The target was an S-layer homology domain-containing protein from Tepidanaerobacter syntrophicus, possibly a single domain of it. The site was a largely helical surface that brought residues near the start of the chain together with its C-terminal end. All structures and binding effects described here were inferred by computation, and none was observed experimentally.

Target sequence: MSRGITTGTAEGIFSPQEQLTRSQYLVMLMRAYGIEPDAQPKDNFLDAGSTYYTGYLAAAKRLNITKGIGSNLFAPERPITRQEMFTLLYNTLKELGELPVGTTGTTLESFRDADKVAPWAKEAMEYLAKTGMVRGSDGLLTPESIATRAEMAQVLYNLL

Starting 64-residue minibinder: DRLREALRRAMRRYLEERGVDYERVRDLVEAFLEALMKKEEITPRSRKIKRNFLDWLVLVFGPR

Here is the predicted structure of the unmutated complex.
């Protein structure tokens, strides 16, 4: 019998903090901007389910806030990465005509890990970095990292 | 400071009255308060966003 004490630890004692999911973040974002969910979705992601985010996913698809992750899937329960978080933010602001203007920030190339930004996230990350909405930490963007709840403060600052 | 603590108490009361386990969302409340306290002015928009944020916490983390 193997000991699971050092990894796979007992739940509730050593469990990591609950991570934000793609659907949790998307719904927060859409509600902050007053975007209503579709009451009777007609064209939705295959994995949109039947729960609190289902109507929001349909609305997001219709409004071009997201194209999902391919194959008409959204992966609503997957933890969200930083570049996904900022891409959804960028797309929402773009669709609403509320993208900030200005060049008070920096270029993407100033970050040592800029080459880790996915092709589909590059437009969003470049724009948000240029306008100062994305600032990174210690010269790094960490685009592939799972977003933390503490990083929510950066997004909330931009919404407020 | 005293403003942040007063806001925290009001937000906690709002959430607990609606069945949210506050310990489950404490870090999200603190992230919101951190963002709000950085603003130079409290606006009608920021008050509306606070209400939407609280209602989102109830929606996601409240009773089914």
């Amino acid at each position: 019998m193997s000991r699971g004490i050092t990894t796979g630890t007992a739940e509730g004692i050593f469990s990591p903090q609950e991570q934000l999911t793609r659907s949790q973040y998307l719904v927060m974002l859409m509600r902050a901007y007053g975007i209503e969910p579709d009451a009777q979705p007609k064209d939705n992601f295959l994995d949109a389910g039947s729960t609190y985010y289902t109507g929001y996913l349909a609305a997001a698809k219709r409004l071009n806030i997201t194209k999902g992750i391919g194959s008409n899937l959204f992966a609503p329960e997957r933890p969200i990465t930083r570049q996904e978080m900022f891409t959804l933010l960028y797309n929402t602001l773009k669709e609403l005509g509320e993208l900030p203007v200005g060049t008070t920030g920096t270029t993407l190339e100033s970050f040592r890990d800029a080459d880790k930004v996915a092709p589909w996230a590059k437009e969003a990350m470049e724009y948000l970095a240029k306008t100062g909405m994305v600032r990174g930490s210690d010269g790094l963007l960490t685009p592939e990292s799972i977003a933390t709840r503490a990083e929510m403060a950066q997004v909330l600052y931009n919404l407020l | 400071d005293r403003l942040r603590e007063a806001l925290r108490r009001a937000m906690r009361r709002y959430l607990e009255e609606r069945g949210v386990d506050y310990e489950r969302v404490r870090d999200l409340v603190e992230a919101f308060l951190e963002a709000l306290m950085k603003k130079e002015e409290i606006t009608p928009r920021s008050r509306k966003i606070k209400r939407n944020f609280l209602d989102w916490l109830v929606l996601v983390f409240g009773p089914r």

The binder's second helix lay along target Arg149 to Leu160, and its third reached target Gln24, Val27, Met28, Arg31 and Tyr52. Each candidate was made from, and compared with, the best binder so far, termed the working design. All mutations were in the binder.

## Candidate 1

Swapped into the starting design, Phe32 to Arg, Glu34 to Val and Asp55 to Asn were predicted to impair binding severely. No reliable complex emerged. Phe32, in helix 2, had rested on target Leu156 and Leu160, plausibly a poor setting for a charge. Glu34 had touched target Ala153, while Asp55 had only grazed target Arg31.

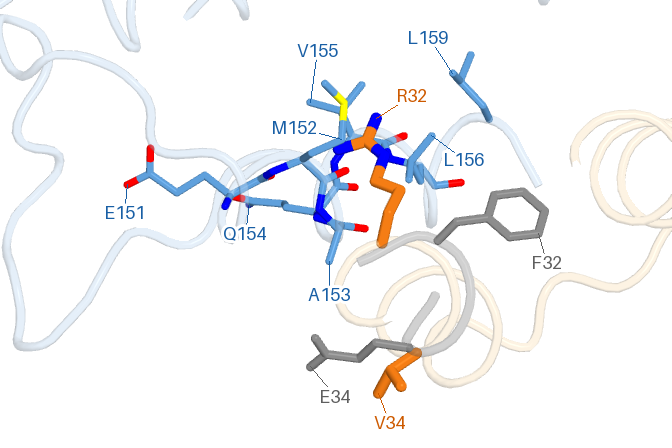
Phe32 to Arg and Glu34 to Val, overlaid on the earlier pose near target Ala153 and Leu156, with old side chains gray, new ones orange and target residues blue. Only one of the repeated predictions is pictured each time, with dashes for its possible hydrogen bonds; the text follows the consensus of the predictions, so the two can differ.

## Candidate 2

Glu41 to Arg, Trp56 to Ala and Leu59 to Glu left predicted potency about the same. In helix 3, Trp56 had covered target Gln24, Val27, Met28 and Arg31, whereas alanine kept only the last two. The pose shifted, moving position 59 from target Tyr52 to Val27 and Tyr56, and a new salt bridge from binder Asp55 to target Arg31 perhaps offset the losses. Loop position 41 stayed unengaged. The mutations were not retained.

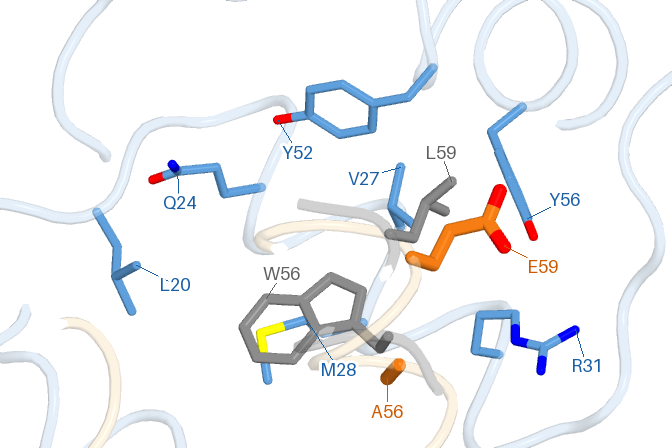
Trp56 to Ala and Leu59 to Glu beside target Val27, Met28, Arg31 and Tyr56.

## Candidate 3

With Asp27 to Gly, Trp56 to Ala and Phe61 to Trp applied, predicted binding was enhanced. Although Gly27 gave up a salt bridge to target Arg149, Trp61 settled against target Leu20, Gln24, Met28 and Arg149, where phenylalanine had made only glancing contact. Shrinking position 56 may have made room for this larger ring. This became the working design.

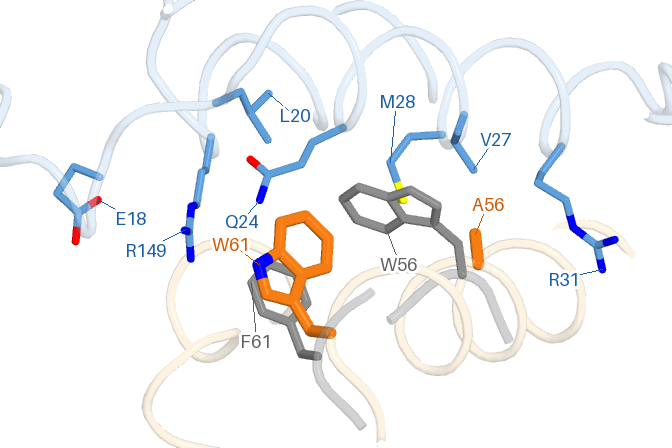
Trp56 to Ala and Phe61 to Trp among target Leu20, Gln24, Met28 and Arg149.

## Candidate 4

Introducing Phe32 to Ala and Phe53 to Met greatly weakened modelled binding. Both phenylalanines had been scarcely engaged in the working design. Ala32 now met target Tyr157, and Met53 reached target Met28, Ala32, Leu156 and Tyr157. Binder Trp61, however, lost target Met28, so the rings may have supported the binder's own shape.

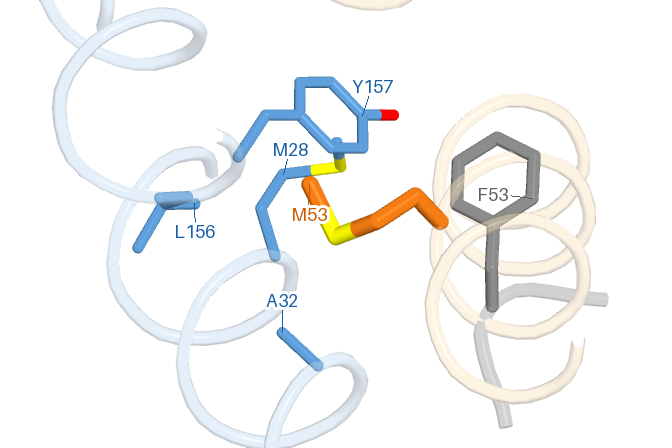
Phe53 to Met near target Met28, Ala32, Leu156 and Tyr157.

## Candidate 5

Arg24 to Glu and Phe53 to Lys rendered the binder far less potent in prediction, with no dependable pose. Arg24, in helix 2, had formed a backbone hydrogen bond with target Arg149. Phe53 had brushed target Met28, in hydrophobic surroundings probably unsuited to lysine.

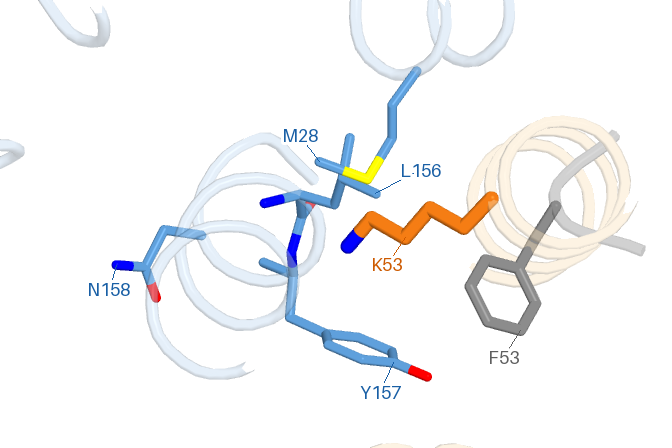
Phe53 to Lys near target Met28, Leu156 and Tyr157.

## Candidate 6

With Leu28 to Lys and Arg45 to Tyr applied, expected binding fell sharply, and the binder could not be placed reliably. Leu28 had lain against target Arg149 and Met152, so lysine may have been repelled by the arginine. Arg45 had merely skirted target Leu159 and Leu160.

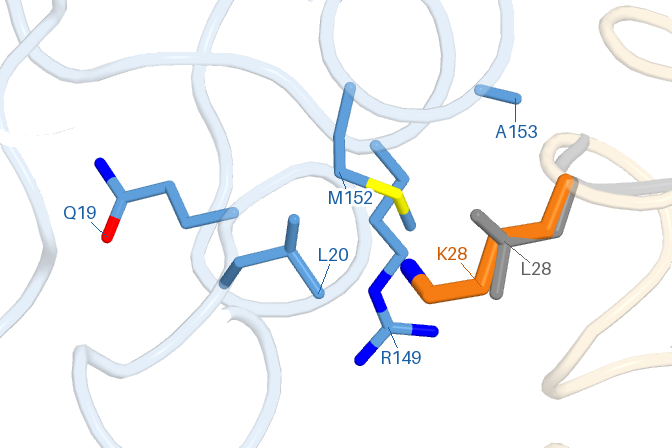
Leu28 to Lys, overlaid on the earlier pose beside target Arg149 and Met152.

## Candidate 7

Swapped into the working design, Lys50 to Leu, Ala56 to Phe and Trp61 to Phe impaired predicted binding. Phe56 gained target Gln24 and Val27 but lost Arg31, while Phe61 only skimmed target Gln17 and Gln24. Bulk at 56 apparently could not replace the broad contact of Trp61. Position 50 remained out of contact.

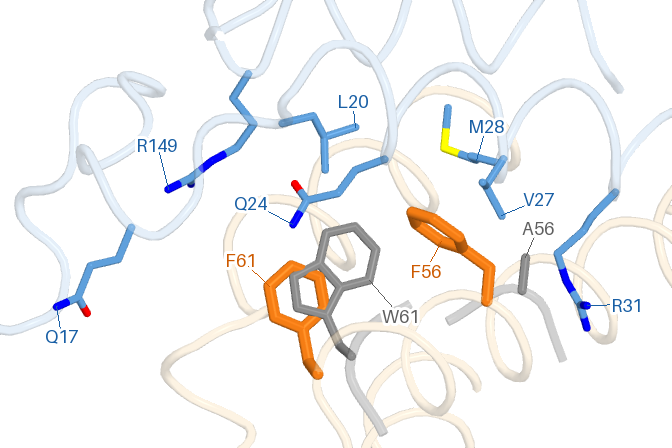
Ala56 to Phe and Trp61 to Phe near target Leu20, Gln24, Val27 and Met28.

## Candidate 8

Ile49 to Phe and Asn52 to Glu made the binder less potent as modelled. Phe49 added target Ala32 and Tyr157 to its Leu160 contact, and Glu52 turned a marginal contact with target Arg31 into a salt bridge. These gains in helix 3 were possibly outweighed by binder Trp61 losing target Leu20 and Met28.

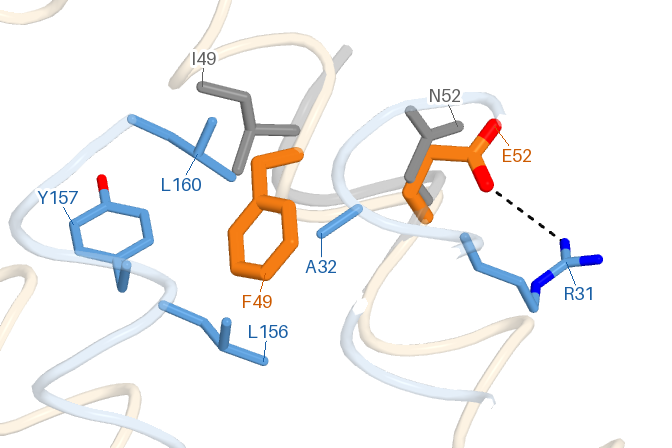
Ile49 to Phe and Asn52 to Glu beside target Arg31, Tyr157 and Leu160.

## Candidate 9

With Leu28 to Val, Phe32 to Asp and Lys39 to Leu applied, predicted binding was greatly reduced. Val28 kept leucine's partners and added target Ala153, but loop position 39 let go of target Leu160. Asp32 put a charge against target Tyr157, perhaps at a cost, and binder Trp61 lost target Leu20.

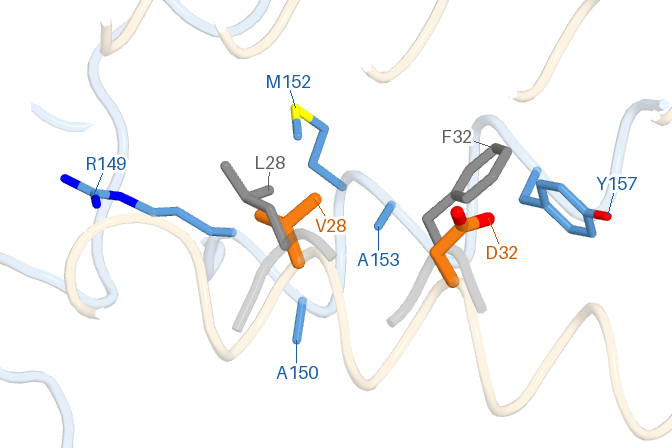
Leu28 to Val and Phe32 to Asp along target Arg149, Met152, Ala153 and Tyr157.

## Candidate 10

Introducing Arg45 to Phe and Leu57 to Lys severely impaired computed binding and left no credible pose. Both helix 3 residues had been peripheral, Arg45 by target Leu159 and Leu160, and Leu57 by target Met28. Contacts explained little, though lysine may have disturbed hydrophobic packing within the binder.

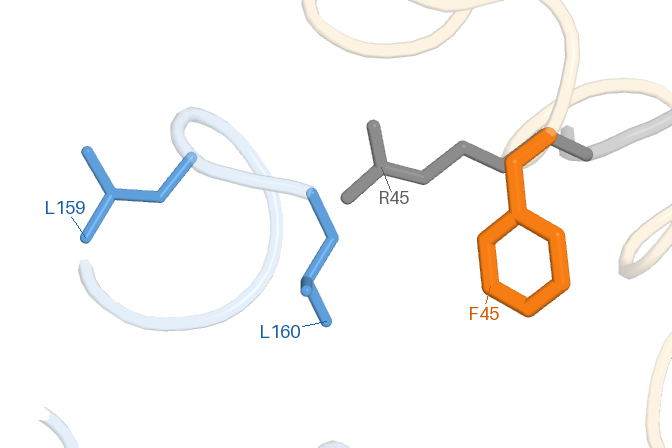
Arg45 to Phe, overlaid on the earlier pose near target Leu159 and Leu160.

## Candidate 11

Lys38 to Ser and Arg64 to Met rendered the binder much less potent in prediction. Position 38 made no lasting contact in either form. Terminal Arg64 had leaned on target Tyr52, as arginine often does on aromatic rings, but methionine did not. Binder Trp61 also lost target Met28.

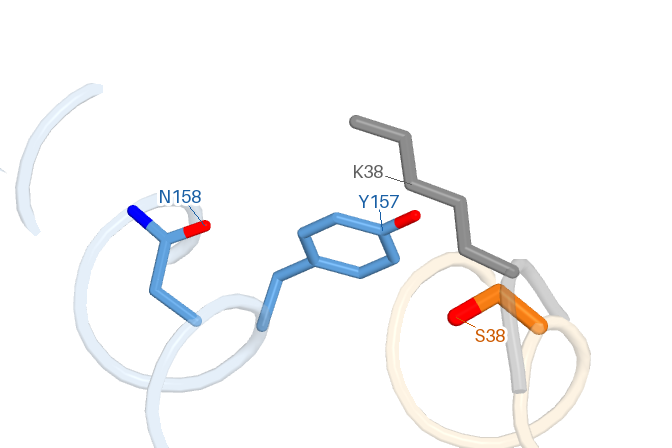
Lys38 to Ser near target Tyr157 and Asn158.

## Candidate 12

With Leu28 to Phe and Leu59 to Gln applied, modelled binding dropped steeply. Phe28 still met target Arg149 and Met152, but binder Ala31 lost target Ala150, suggesting that the ring propped helix 2 away. Gln59 kept target Tyr56 and lost Tyr52.

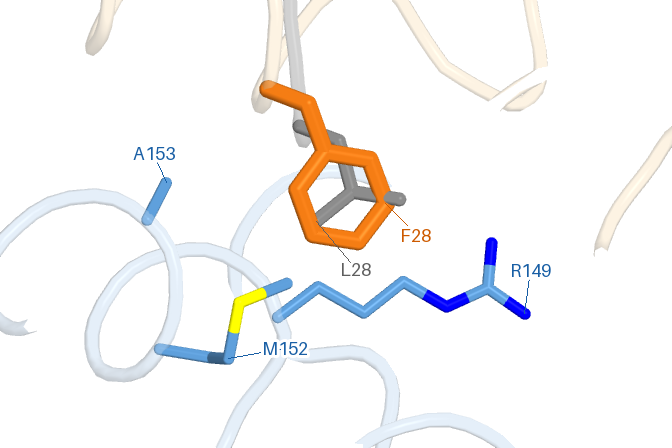
Leu28 to Phe against target Arg149, Met152 and Ala153.

## Candidate 13

Swapped into the working design, Leu28 to Ala and Arg51 to Glu greatly boosted predicted binding. Ala28 kept target Arg149 but released Met152, which binder Trp61 took up, while binder Val60 gained target Met28. The smaller side chain plausibly let helix 3 seat more fully, even with binder Arg24 now close to the like charge of target Arg149. Position 51 made no stable contact before or after, though an indirect contribution remained possible. This became the working design.

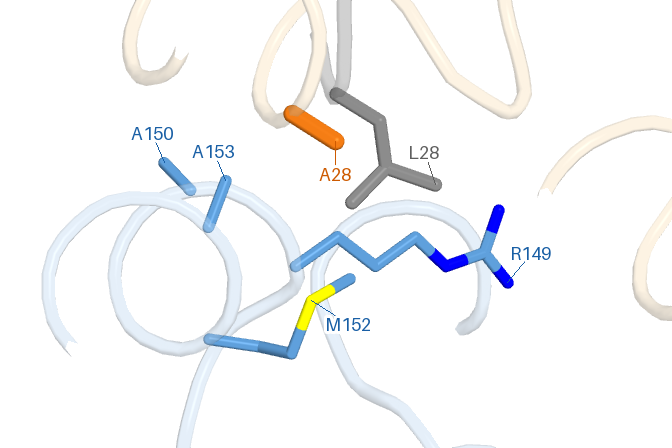
Leu28 to Ala beside target Arg149, Ala150 and Met152.

## Candidate 14

Asp55 to Gln and Val60 to Phe made the binder far less potent as modelled, with no trustworthy pose. Val60 had nestled among target Gln24, Val27, Met28 and Tyr52, a space probably too tight for a ring. Asp55 had hardly reached target Arg31.

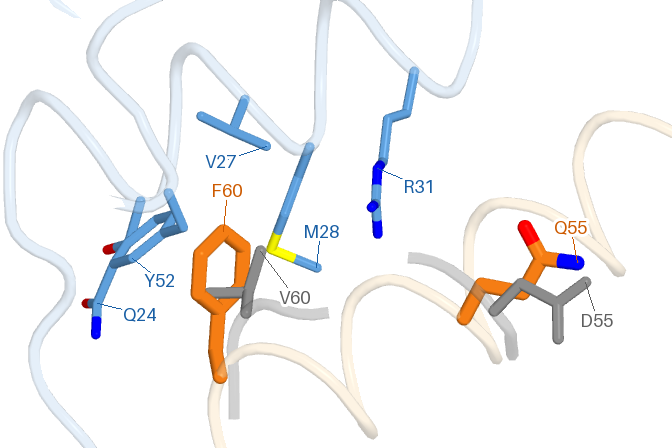
Val60 to Phe and Asp55 to Gln near target Gln24, Val27, Arg31 and Tyr52.

## Candidate 15

With Leu57 to Ala and Val60 to Met applied, expected binding was greatly reduced. Met60 kept valine's partners, but Ala57 nearly lost target Met28. Binder Ala56 and Leu59 both left target Arg31, suggesting that helix 3 sat less well despite a new hydrogen bond from binder Trp61 to target Gln24.

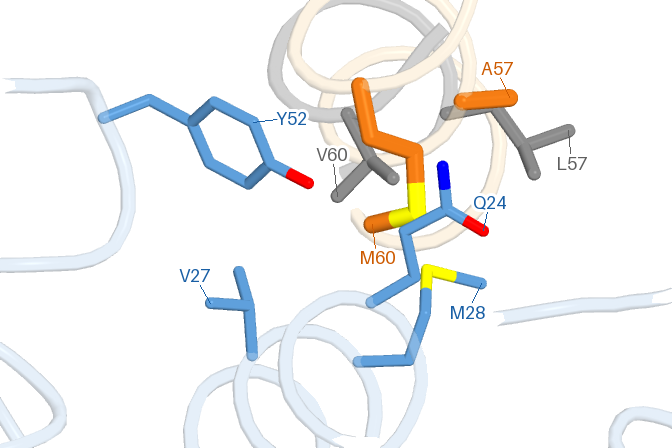
Val60 to Met and Leu57 to Ala beside target Gln24, Val27, Met28 and Tyr52.

## Candidate 16

Introducing Gly27 to Phe, Ala28 to Glu and Trp61 to Gln severely impaired predicted binding, and no convincing complex formed. Positions 27 and 28 had been small residues by target Ala150 and Arg149. Enlarging them may have crowded helix 2, while polar glutamine was unlikely to fill the largely hydrophobic space of Trp61.

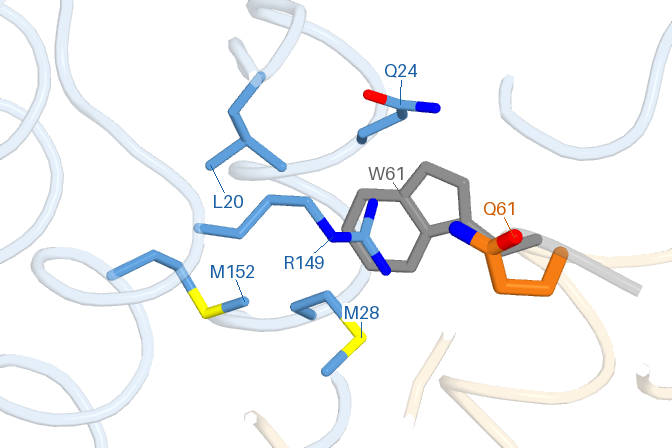
Trp61 to Gln among target Leu20, Gln24, Met28, Arg149 and Met152.

## Candidate 17

Ala6 to Glu and Ala56 to Trp rendered the binder much less potent in prediction. Position 6, in helix 1, stayed clear of the target. Trp56 hydrogen-bonded to the backbone of target Gln24 and spread onto Leu20 and Met152, both partners of binder Trp61, so the rings probably competed. The pose shifted, and binder Arg24 lost its hydrogen bond with target Arg149.

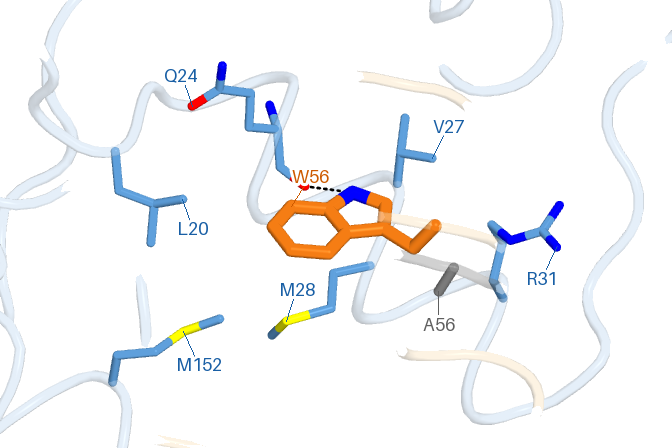
Ala56 to Trp among target Leu20, Gln24, Val27, Met28 and Met152.

## Candidate 18

With Glu23 to Tyr and Leu59 to Gln applied, predicted binding was roughly maintained. Position 23 only brushed target Gln17 in either form. Leu59 had rested on target Arg31, Tyr52 and Tyr56, and glutamine formed hydrogen bonds to Arg31 and Tyr56, apparently an even exchange. The working design was unchanged.

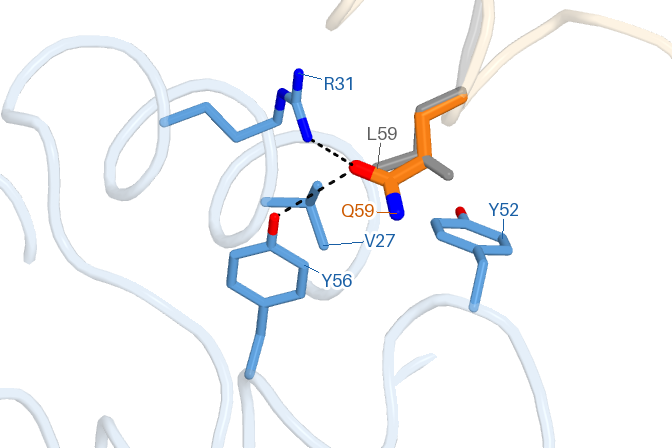
Leu59 to Gln near target Arg31, Tyr52 and Tyr56.

## What the predictions favored

Candidate 13 was the best design overall, with a confidently modelled interface and far stronger predicted binding than the start. It carried Asp27 to Gly, Leu28 to Ala, Arg51 to Glu, Trp56 to Ala and Phe61 to Trp.

Final sequence: DRLREALRRAMRRYLEERGVDYERVRGAVEAFLEALMKKEEITPRSRKIKENFLDALVLVWGPR

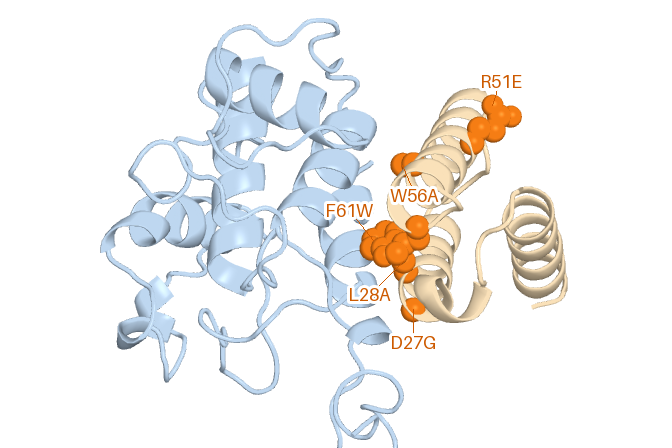
The final complex, with the target pale blue, the binder pale orange and side chains differing from the start shown as orange spheres.

Because mutations always came in groups, preferences at single positions remained inferences. The predictions favored one large aromatic residue, binder Trp61, against target Leu20, Gln24, Met28, Arg149 and Met152, with small residues at binder positions 27, 28 and 56 apparently giving it room. Compact Val60 and hydrophobic Phe53 and Leu57 completed the binder's packing around target Met28, while position 59 could take leucine or, in the final background, glutamine.

Toward the target's C-terminus, the models favored keeping binder Phe32 and Ile49 against Tyr157. Binder Arg24, Lys39 and Asn52 supplied backbone hydrogen bonds with target Arg149, Leu160 and Arg31, respectively. The predictions argued against charges at binder positions 28, 32, 53 and 57, bulk at 28 or 60, a second large ring at 56, and new contacts gained at the expense of those made by Trp61.